# Fitting an antibody Fv to a Pseudomonas peptidase inhibitor

The target is a peptidase inhibitor I78 family protein from Pseudomonas.

Target sequence: MREDDPARFGPFSLTRKISMTNEEVLQTLAHLVGTRYVPELKGTICALTGRTRVVGPNEMSTRDYDAERIQIKADADLMIQSFAFN

Starting heavy chain (HC) and light chain (LC), each numbered sequentially: VH: QVQLQQSGPRLVRPSQTLSLTCAISGDSVSASNRMWSWIRQSPSRGLEWLGRTFYQSMWLNDYAVSVKSRITVNPDTSRNQFTLQLNSVTPEDTALYYCARQINKGNSLRFGFDYWGQGTLVTVSS VL: QSALTQPASVSGSPGQSITISCTGTSSEFGGDLEVSWYQQHPDKAPKVLLYEVSKRASGVSSRFSGSKSGNTASLTISGLQAEDQADYHCSSLDILGRWVFGGGTKLTVL

Predicted starting complex, target first:
């Protein structure tokens, strides 16, 4: 969720795009820890966080640096263990 | 052996804050791959999960929708414990409150609660 | 209602087998393996019996077994004994990663 209170951005304010910090992303995704990964979850994570690059647990990522790219870490049964950034 | 020992007041007045503590022995509240939950039990609603706290790079929490606006679950690493605060209680919050650890099976956190506190009956009444 | 459905009570005689059902919606069962079962004797905390549908917790008798088919999980207790008289609760993670419990089943051993 990019902002906490939509009313904060009333009609007279200049609205900047505010991206979540990585810490805010972790808290936003906390309810997914301990649930089963399915590929459809990547779209949900993009929608919840405003992030565009999400890598599933058995997927390769490019070697480029991207501090905003979300890495989904899961166990062998595809249960989500954590989220990392790179 | 892991043990969860609860403490806190058993009578709370309406509109006040319910506060309970769960002390942990045989494990660490900050250990990775553990989650620490509060669960309550009442005759009308049975067992009801309230929320959890856990450590992954930072302290995280996750709360049931029914109490999300009123609940806080906090770790206390120096005392190896975690707490429940439930604000603005009503008689509907009268219940037997348990703390519990999520099952630590390998690195899987999904499979329920393997250690429970002894329970604390909290009555919300004038 | 966000509780899993269990029968309110079941009964059986010593030596018999009984089965307790736990039914939910697809949103209440977040996946096929997220079911656990708890035994609760009067005035005691719940004690985990099964996790991952069918795996027994440490020290739990092989008389306790579990299964799941579609949106119904089952706990079977074979060779009923007097000490099996207790409340039994199922639980699952829902599709949002939150725990839901069944309403509980009181087992009476006659």
């Amino acid at each position: 969720m990019r902002e906490d209170d939509p009313a904060r951005f009333g009609p007279f304010s200049l609205t900047r795009k505010i991206s979540m910090t990585n810490e805010e992303v972790l808290q936003t995704l906390a309810h997914l820890v301990g649930t089963r990964y399915v590929p459809e979850l990547k779209g949900t994570i993009c929608a919840l966080t405003g992030r565009t690059r999400v890598v599933g647990p058995n997927e390769m990522s490019t070697r480029d640096y991207d501090a905003e790219r979300i890495q989904i870490k899961a166990d062998a049964d595809l249960m989500i263990q954590s989220f990392a950034f790179n | 052996q892991v043990q969860l020992q609860q403490s806190g007041p058993r009578l709370v007045r309406p509109s006040q804050t319910l506060s309970l503590t769960c002390a942990i022995s045989g494990d660490s509240v900050s250990a990775s791959n553990r989650m620490w939950s509060w669960i309550r039990q009442s005759p009308s609603r049975g067992l009801e999960w309230l929320g959890r706290t856990f450590y992954q790079s930072m302290w995280l929490n996750d709360y049931a929708v029914s109490v999300k606006s009123r609940i806080t679950v906090n770790p206390d690493t120096s005392r190896n414990q975690f707490t429940l605060q439930l604000n603005s209680v009503t008689p509907e919050d009268t219940a037997l409150y348990y703390c519990a650890r999520q099952i630590n099976k390998g690195n899987s956190l999904r499979f329920g609660f393997d250690y429970w506190g002894q329970g604390t009956l909290v009555t919300v009444s004038s | 209602q966000s509780a899993l459905t269990q029968p309110a009570s079941v009964s059986g005689s010593p030596g018999q087998s009984i089965t307790i059902s736990c039914t939910g919606t697809s949103s209440e069962f977040g996946g096929d393996l997220e079911v656990s079962w708890y035994q609760q004797h009067p005035d005691k905390a719940p004690k985990v019996l099964l996790y991952e549908v069918s795996k027994r917790a440490s020290g739990v008798s092989s008389r306790f077994s579990g299964s799941k088919s579609g949106n119904t999980a089952s706990l079977t207790i074979s060779g009923l004994q007097a000490e099996d008289q207790a409340d039994y609760h199922c639980s699952s993670l829902d599709i949002l990663g939150r725990w839901v419990f069944g309403g509980g089943t009181k087992l009476t051993v006659l």

Every structure and every effect on binding here is predicted by computer, not measured.

## CDR-H2 and the neighbouring CDR3 loops

Problem: With the starting design as our baseline, is binding better after HC N61G/L109M, or not?

Solution: Not better; it is predicted to be about unchanged. HC Asn61 hydrogen-bonds to target Gln27 through its backbone, and glycine does the same. HC Leu109 only grazes target Gln81, so little seems lost when methionine finds no lasting contact. We keep neither swap.

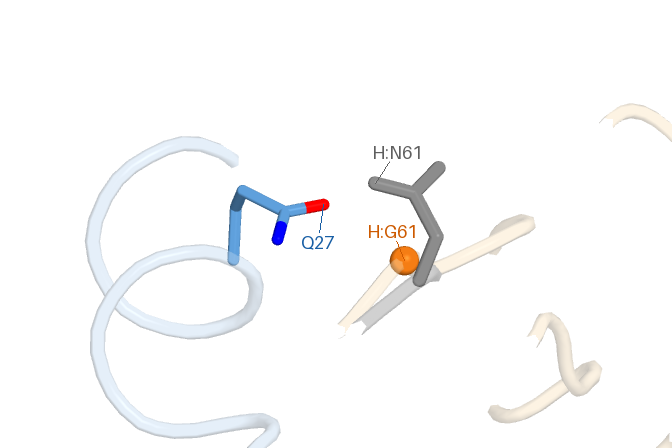
HC N61G beside target Gln27, with the old side chain in gray, the new in orange and target residues in blue. Dashes in these pictures mark polar contacts in a single prediction; the text counts only contacts that most of the models share.

Problem: If HC L60M were made, would binding suffer?

Solution: Yes, predicted binding would suffer badly. HC Leu60 rests against Leu26, Gln27 and Ala30 on a target helix, whereas the methionine candidate cannot be placed reliably. Both side chains are hydrophobic, so leucine's branched shape probably matters.

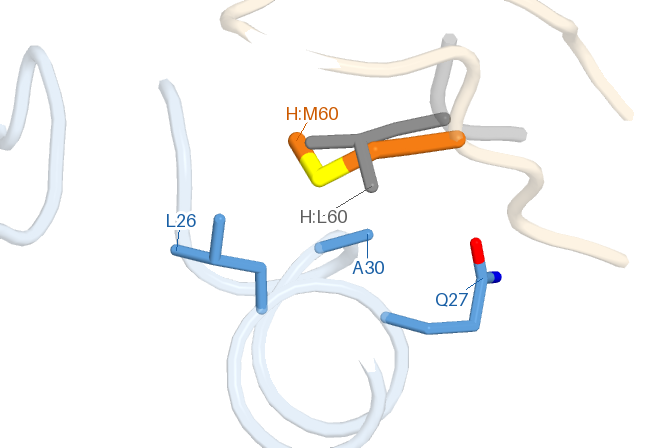
HC L60M with target Leu26, Gln27 and Ala30.

Problem: Which direction does binding move with LC G97Q?

Solution: Steeply downward, in the prediction. LC Gly97 brushes target His31 and Thr35, and with glutamine no dependable binding arrangement emerges. There may be no room for a side chain, or the loop may need glycine's backbone freedom.

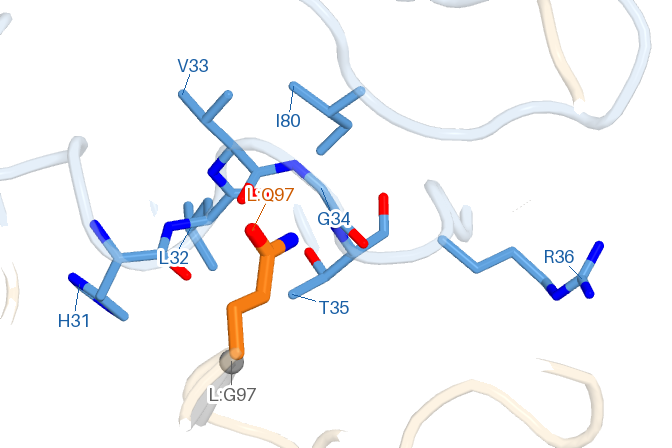
LC G97Q laid onto the baseline pose, with target His31 through Arg36 and Ile80.

Problem: Is binding better after HC F54L, or not?

Solution: Not better; the prediction is much the same. HC Phe54 covers target Ala30 and Val33, while leucine reaches only Val33. HC Arg52 gains hydrogen bonds to the backbone of both, perhaps compensating. The baseline keeps phenylalanine.

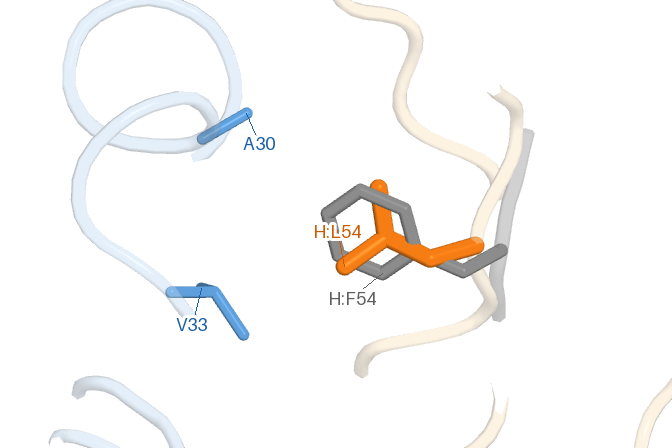
HC F54L with target Ala30 and Val33.

Problem: If HC N61D and LC G97L were made together, would binding suffer?

Solution: Yes, a large loss is predicted, and the complex is too uncertain for us to read its contacts. We cannot separate the swaps, although the earlier glutamine result makes the loss of LC Gly97, beside target His31 and Thr35, a plausible cause.

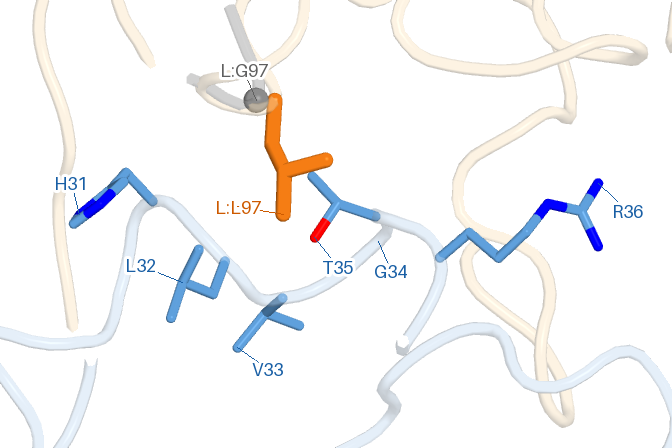
LC G97L laid onto the baseline pose, with target His31 through Arg36.

## The heavy chain at the acidic patch and the helix

Problem: Which direction does binding move with HC S108E?

Solution: Nowhere; predicted binding stays flat. HC Ser108 has no persistent partner, and glutamate puts a negative charge near target Asp75. That offers no attraction, yet carries no evident cost. Serine stays.

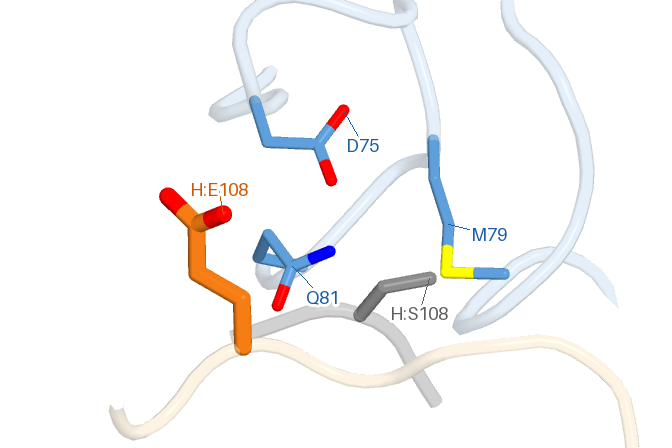
HC S108E with target Asp75, Met79 and Gln81.

Problem: Is binding better after HC L60G, or not?

Solution: Not. It is predicted to be far worse. Glycine removes the side chain that lies against target Leu26, Gln27 and Ala30, and no trustworthy pose remains. Together with the methionine result, this suggests that the helix needs both hydrophobic bulk and a particular shape.

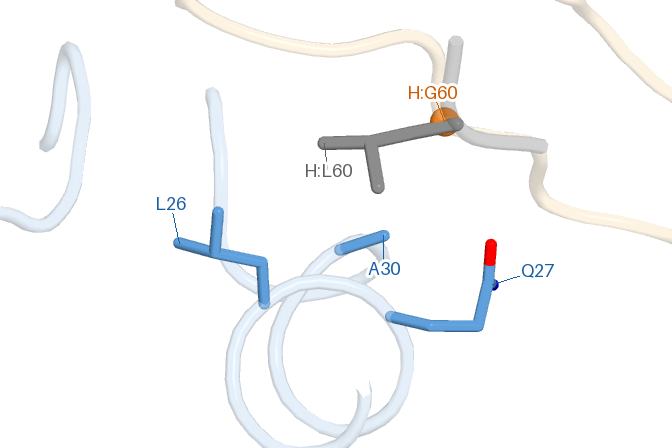
HC L60G laid onto the baseline pose, with target Leu26, Gln27 and Ala30.

Problem: If HC N107Q were made, would binding suffer?

Solution: No, predicted binding would actually improve. HC Asn107 makes no sustained contact, while glutamine, one methylene longer, just reaches target Asp75. The added reach may help, though so light a touch is a thin explanation. This candidate becomes the baseline.

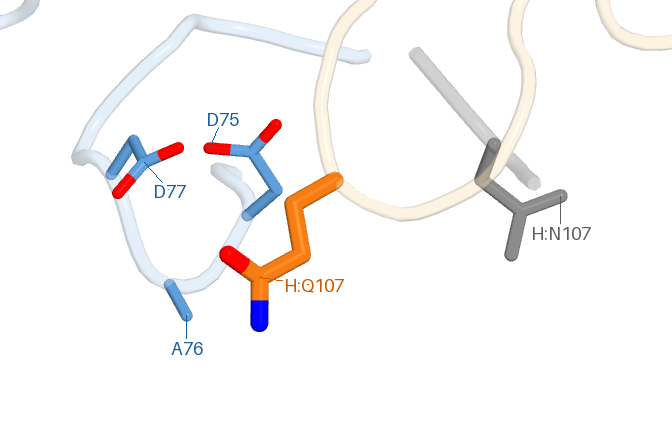
HC N107Q with target Asp75, Ala76 and Asp77, the old binder laid onto the new pose.

Problem: Which direction does binding move with HC R110W?

Solution: Sharply downward, as modelled. In this baseline HC Arg110 leans on target Met79, and in the starting design it forms a salt bridge with target Asp77. Tryptophan leaves the pose unresolved. A bulky, neutral ring presumably suits this acidic neighbourhood less than a flexible, positive side chain.

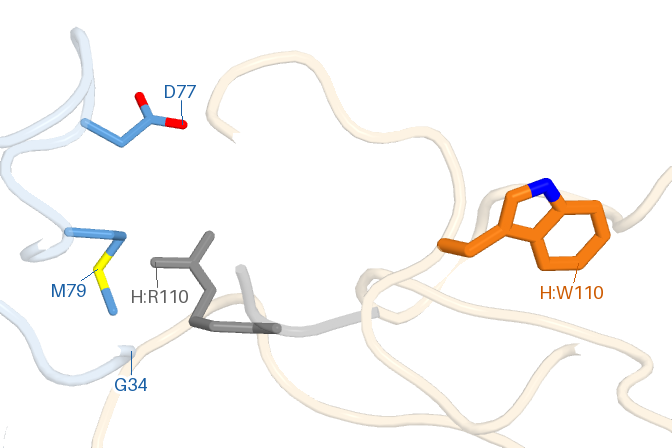
HC R110W laid onto the baseline pose, with target Gly34, Asp77 and Met79.

## The light chain loops and the tip of CDR-H2

Problem: Is binding better after LC L96H, or not?

Solution: Not. It is computed to be worse. Leucine and histidine both merely skim target His31, and HC Phe111 even gains packing against target Met79. The contacts do not explain the decline.

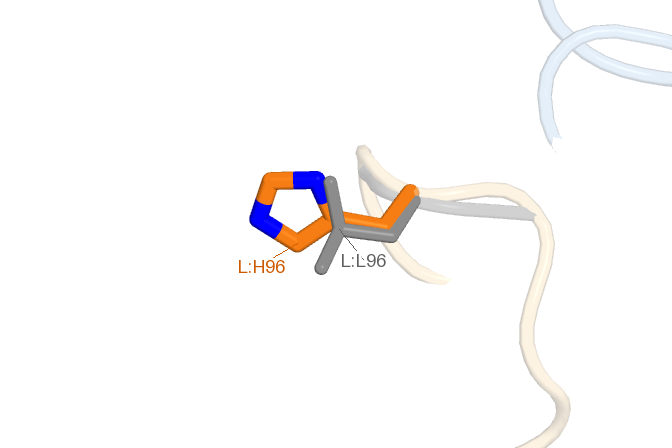
LC L96H, with no target residue close enough to draw.

Problem: If HC S57R were made, would binding suffer?

Solution: Yes, it is expected to suffer. HC Ser57 scarcely meets target Leu26, whereas arginine packs against it. More contact need not help: placing a charge beside a hydrophobic residue may cost more than the packing returns.

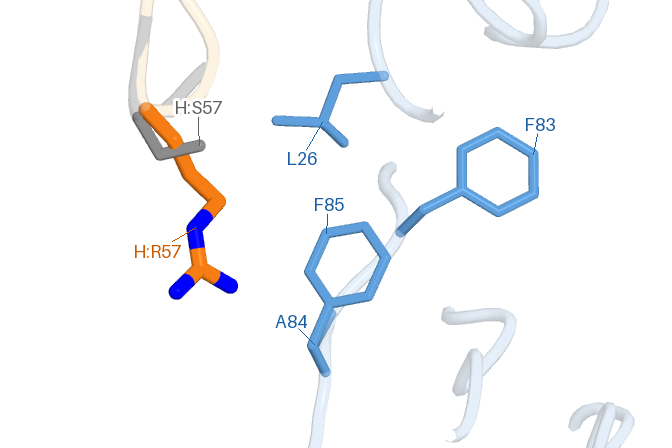
HC S57R with target Leu26, Phe83, Ala84 and Phe85.

Problem: Which direction does binding move with LC E34F?

Solution: Nowhere; the prediction stays level. LC Glu34 grazes target Met79 in this baseline, and phenylalanine settles against it. That hydrophobic gain may be offset by losing the charge that pairs with target Arg36 in the starting design. We keep glutamate.

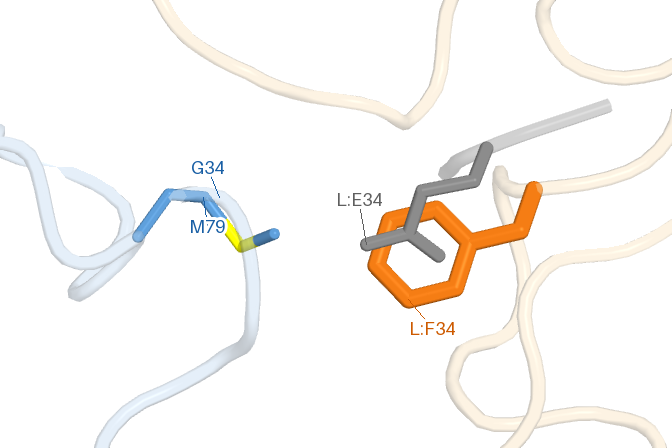
LC E34F with target Gly34 and Met79.

Problem: Is binding better after HC M58Q with LC L96F, or not?

Solution: Not. The prediction is worse. HC Gln58 preserves methionine's packing against target Glu23 and Leu26 and adds a hydrogen bond to the Glu23 backbone. LC Phe96, like leucine, only brushes target His31, while LC Glu34 gains packing on target Met79. Polarity beside Leu26 could be the cost, but either swap may be responsible.

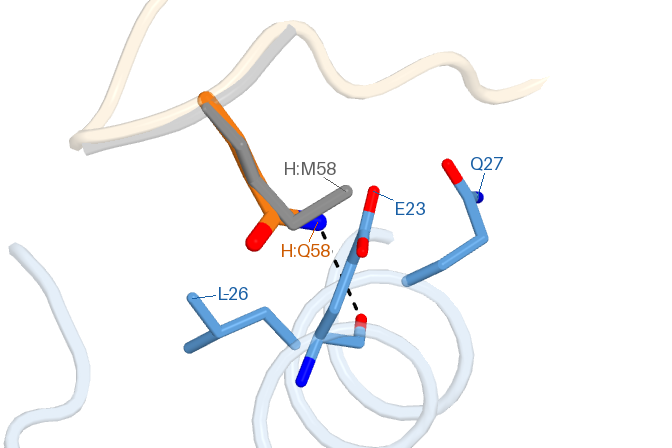
HC M58Q with target Glu23, Leu26 and Gln27.

## Around target His31, Val33 and the Gln81 strand

Problem: If HC M35L/F111P were made, would binding suffer?

Solution: No, modelled binding would actually improve. HC Leu35 touches target Val33 more lightly than methionine does, and neither residue at HC 111 holds a steady contact. The gains appear elsewhere: HC Asn104 hydrogen-bonds to the backbone of target Ile80 and, through its own backbone, to target Gln81, while HC Arg110 gains a salt bridge with target Asp75. Proline may help shape CDR-H3, but neither swap is tested alone. Both enter the baseline.

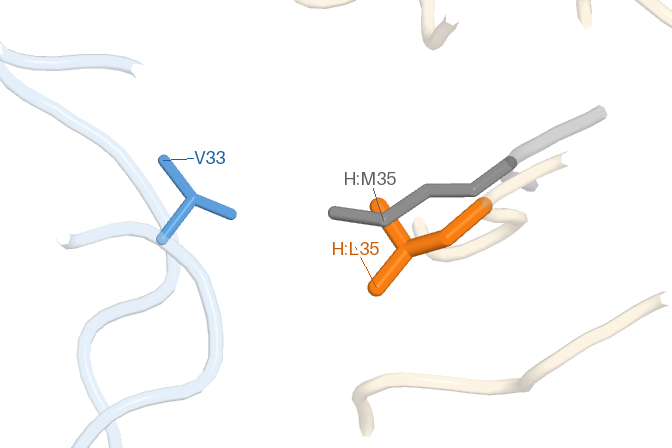
HC M35L with target Val33.

Problem: Which direction does binding move with LC L96Y?

Solution: Nowhere; computed binding stays about flat. Tyrosine makes the same glancing contact with target His31 as leucine. A large ring apparently fits here without adding anything, so leucine remains.

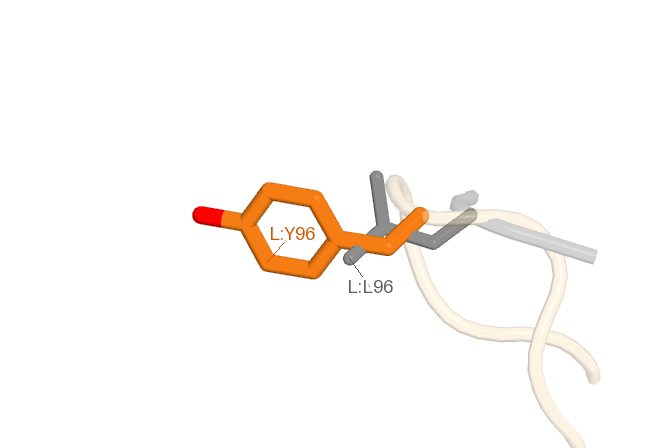
LC L96Y, with no target residue near enough to show.

Problem: Is binding better after HC Q56K, or not?

Solution: Not. It is predicted to be much worse. HC Gln56 hydrogen-bonds to the backbone of target Gln81 and rests on target Ser82. Lysine keeps that bond and adds hydrogen bonding and packing with Gln81, while LC Leu93 gains contact with target Thr35. However, the Ser82 packing goes. That loss, or the cost of partly burying a charge, may outweigh the gains.

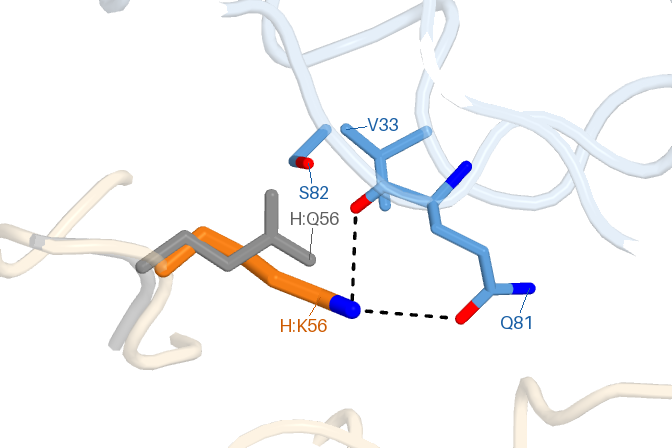
HC Q56K with target Val33, Gln81 and Ser82.

Problem: If HC Q107Y/R110N were made, would binding suffer?

Solution: Yes, predicted binding would suffer greatly. In this baseline HC Gln107 packs against target Asp77 and offers it a backbone hydrogen bond; tyrosine hardly touches it. HC Arg110, despite lying near the like charge of target Arg36, forms salt bridges with target Asp75 and Asp77 and leans on Met79. Asparagine keeps none of this. Losing the charge is a likely cause, in line with the tryptophan result, but tyrosine may contribute.

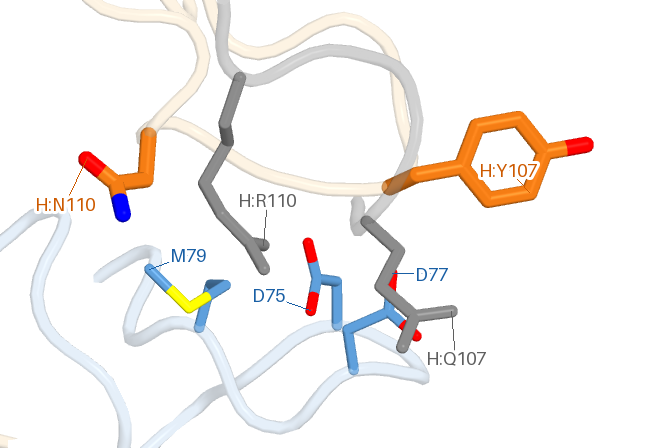
HC Q107Y/R110N with target Asp75, Asp77 and Met79, the old binder laid onto the new pose.

Problem: Which direction does binding move with HC R34S?

Solution: Upward, the prediction says. Neither arginine nor serine holds on to the target here, but the pose shifts. HC Leu109 now packs against target Gly34 and Gln81 and hydrogen-bonds to Gln81 through its own backbone, while HC Asn104 loses its bonds to target Ile80 and Gln81. The benefit seems indirect, perhaps because a smaller neighbour lets CDR-H3 settle differently. This candidate becomes the baseline.

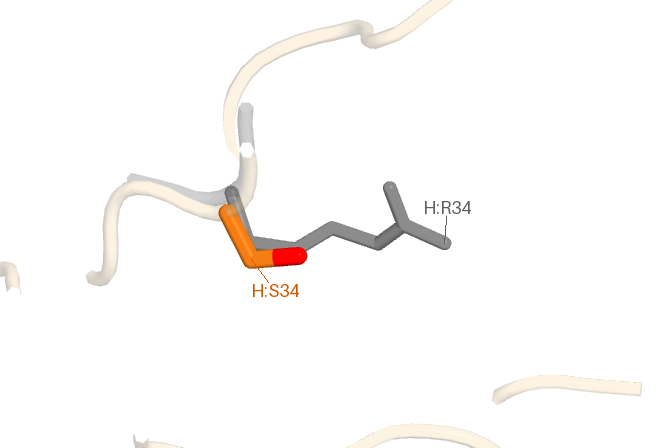
HC R34S, with no target residue within drawing range.

## The whole interface

The best candidate carries HC R34S/M35L/N107Q/F111P with an unchanged LC. It is predicted to bind far better than the starting design, and its interface is modelled with confidence.

Its sequence: VH: QVQLQQSGPRLVRPSQTLSLTCAISGDSVSASNSLWSWIRQSPSRGLEWLGRTFYQSMWLNDYAVSVKSRITVNPDTSRNQFTLQLNSVTPEDTALYYCARQINKGQSLRPGFDYWGQGTLVTVSS VL: QSALTQPASVSGSPGQSITISCTGTSSEFGGDLEVSWYQQHPDKAPKVLLYEVSKRASGVSSRFSGSKSGNTASLTISGLQAEDQADYHCSSLDILGRWVFGGGTKLTVL

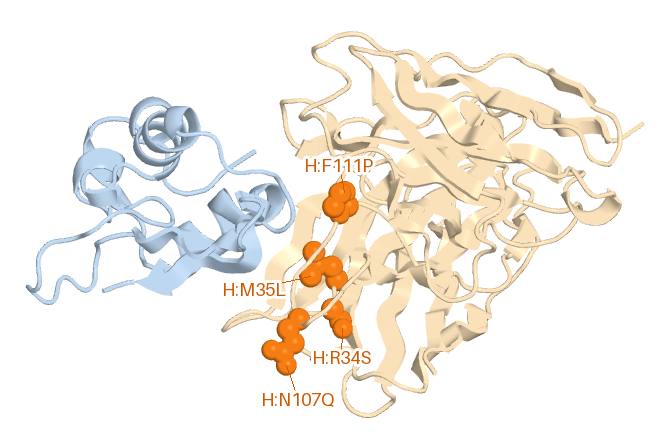
The final complex, with the target in pale blue, the binder in pale orange and side chains that differ from the start as orange spheres.

So what does this target want? Along its helix and adjoining loop, the predictions favor well-fitted hydrophobic side chains from CDR-H2. HC Leu60 against target Leu26, Gln27 and Ala30 is the clearest case. HC Met58 covers target Glu23 and Leu26, and HC 54 accepts phenylalanine or leucine against target Val33. HC Arg52 and the neutral HC Gln56 add hydrogen bonds to the target backbone.

At target Asp75 and Asp77, the predictions favor a long, positive side chain, HC Arg110, with glutamine preferred to asparagine at HC 107. LC Glu34 pairs with target Arg36, though it appears replaceable. In the final pose, HC Leu109 lies against target Gly34 and Gln81, and HC Pro111 against target Met79. That proline is favored jointly with HC Leu35, and serine is favored at HC 34 without any lasting contact of its own.

The predictions argue against replacing HC Leu60 or Arg110, adding bulk at LC Gly97, putting histidine at LC 96, and placing a positive charge at HC 56 or 57, even when it brings extra contacts.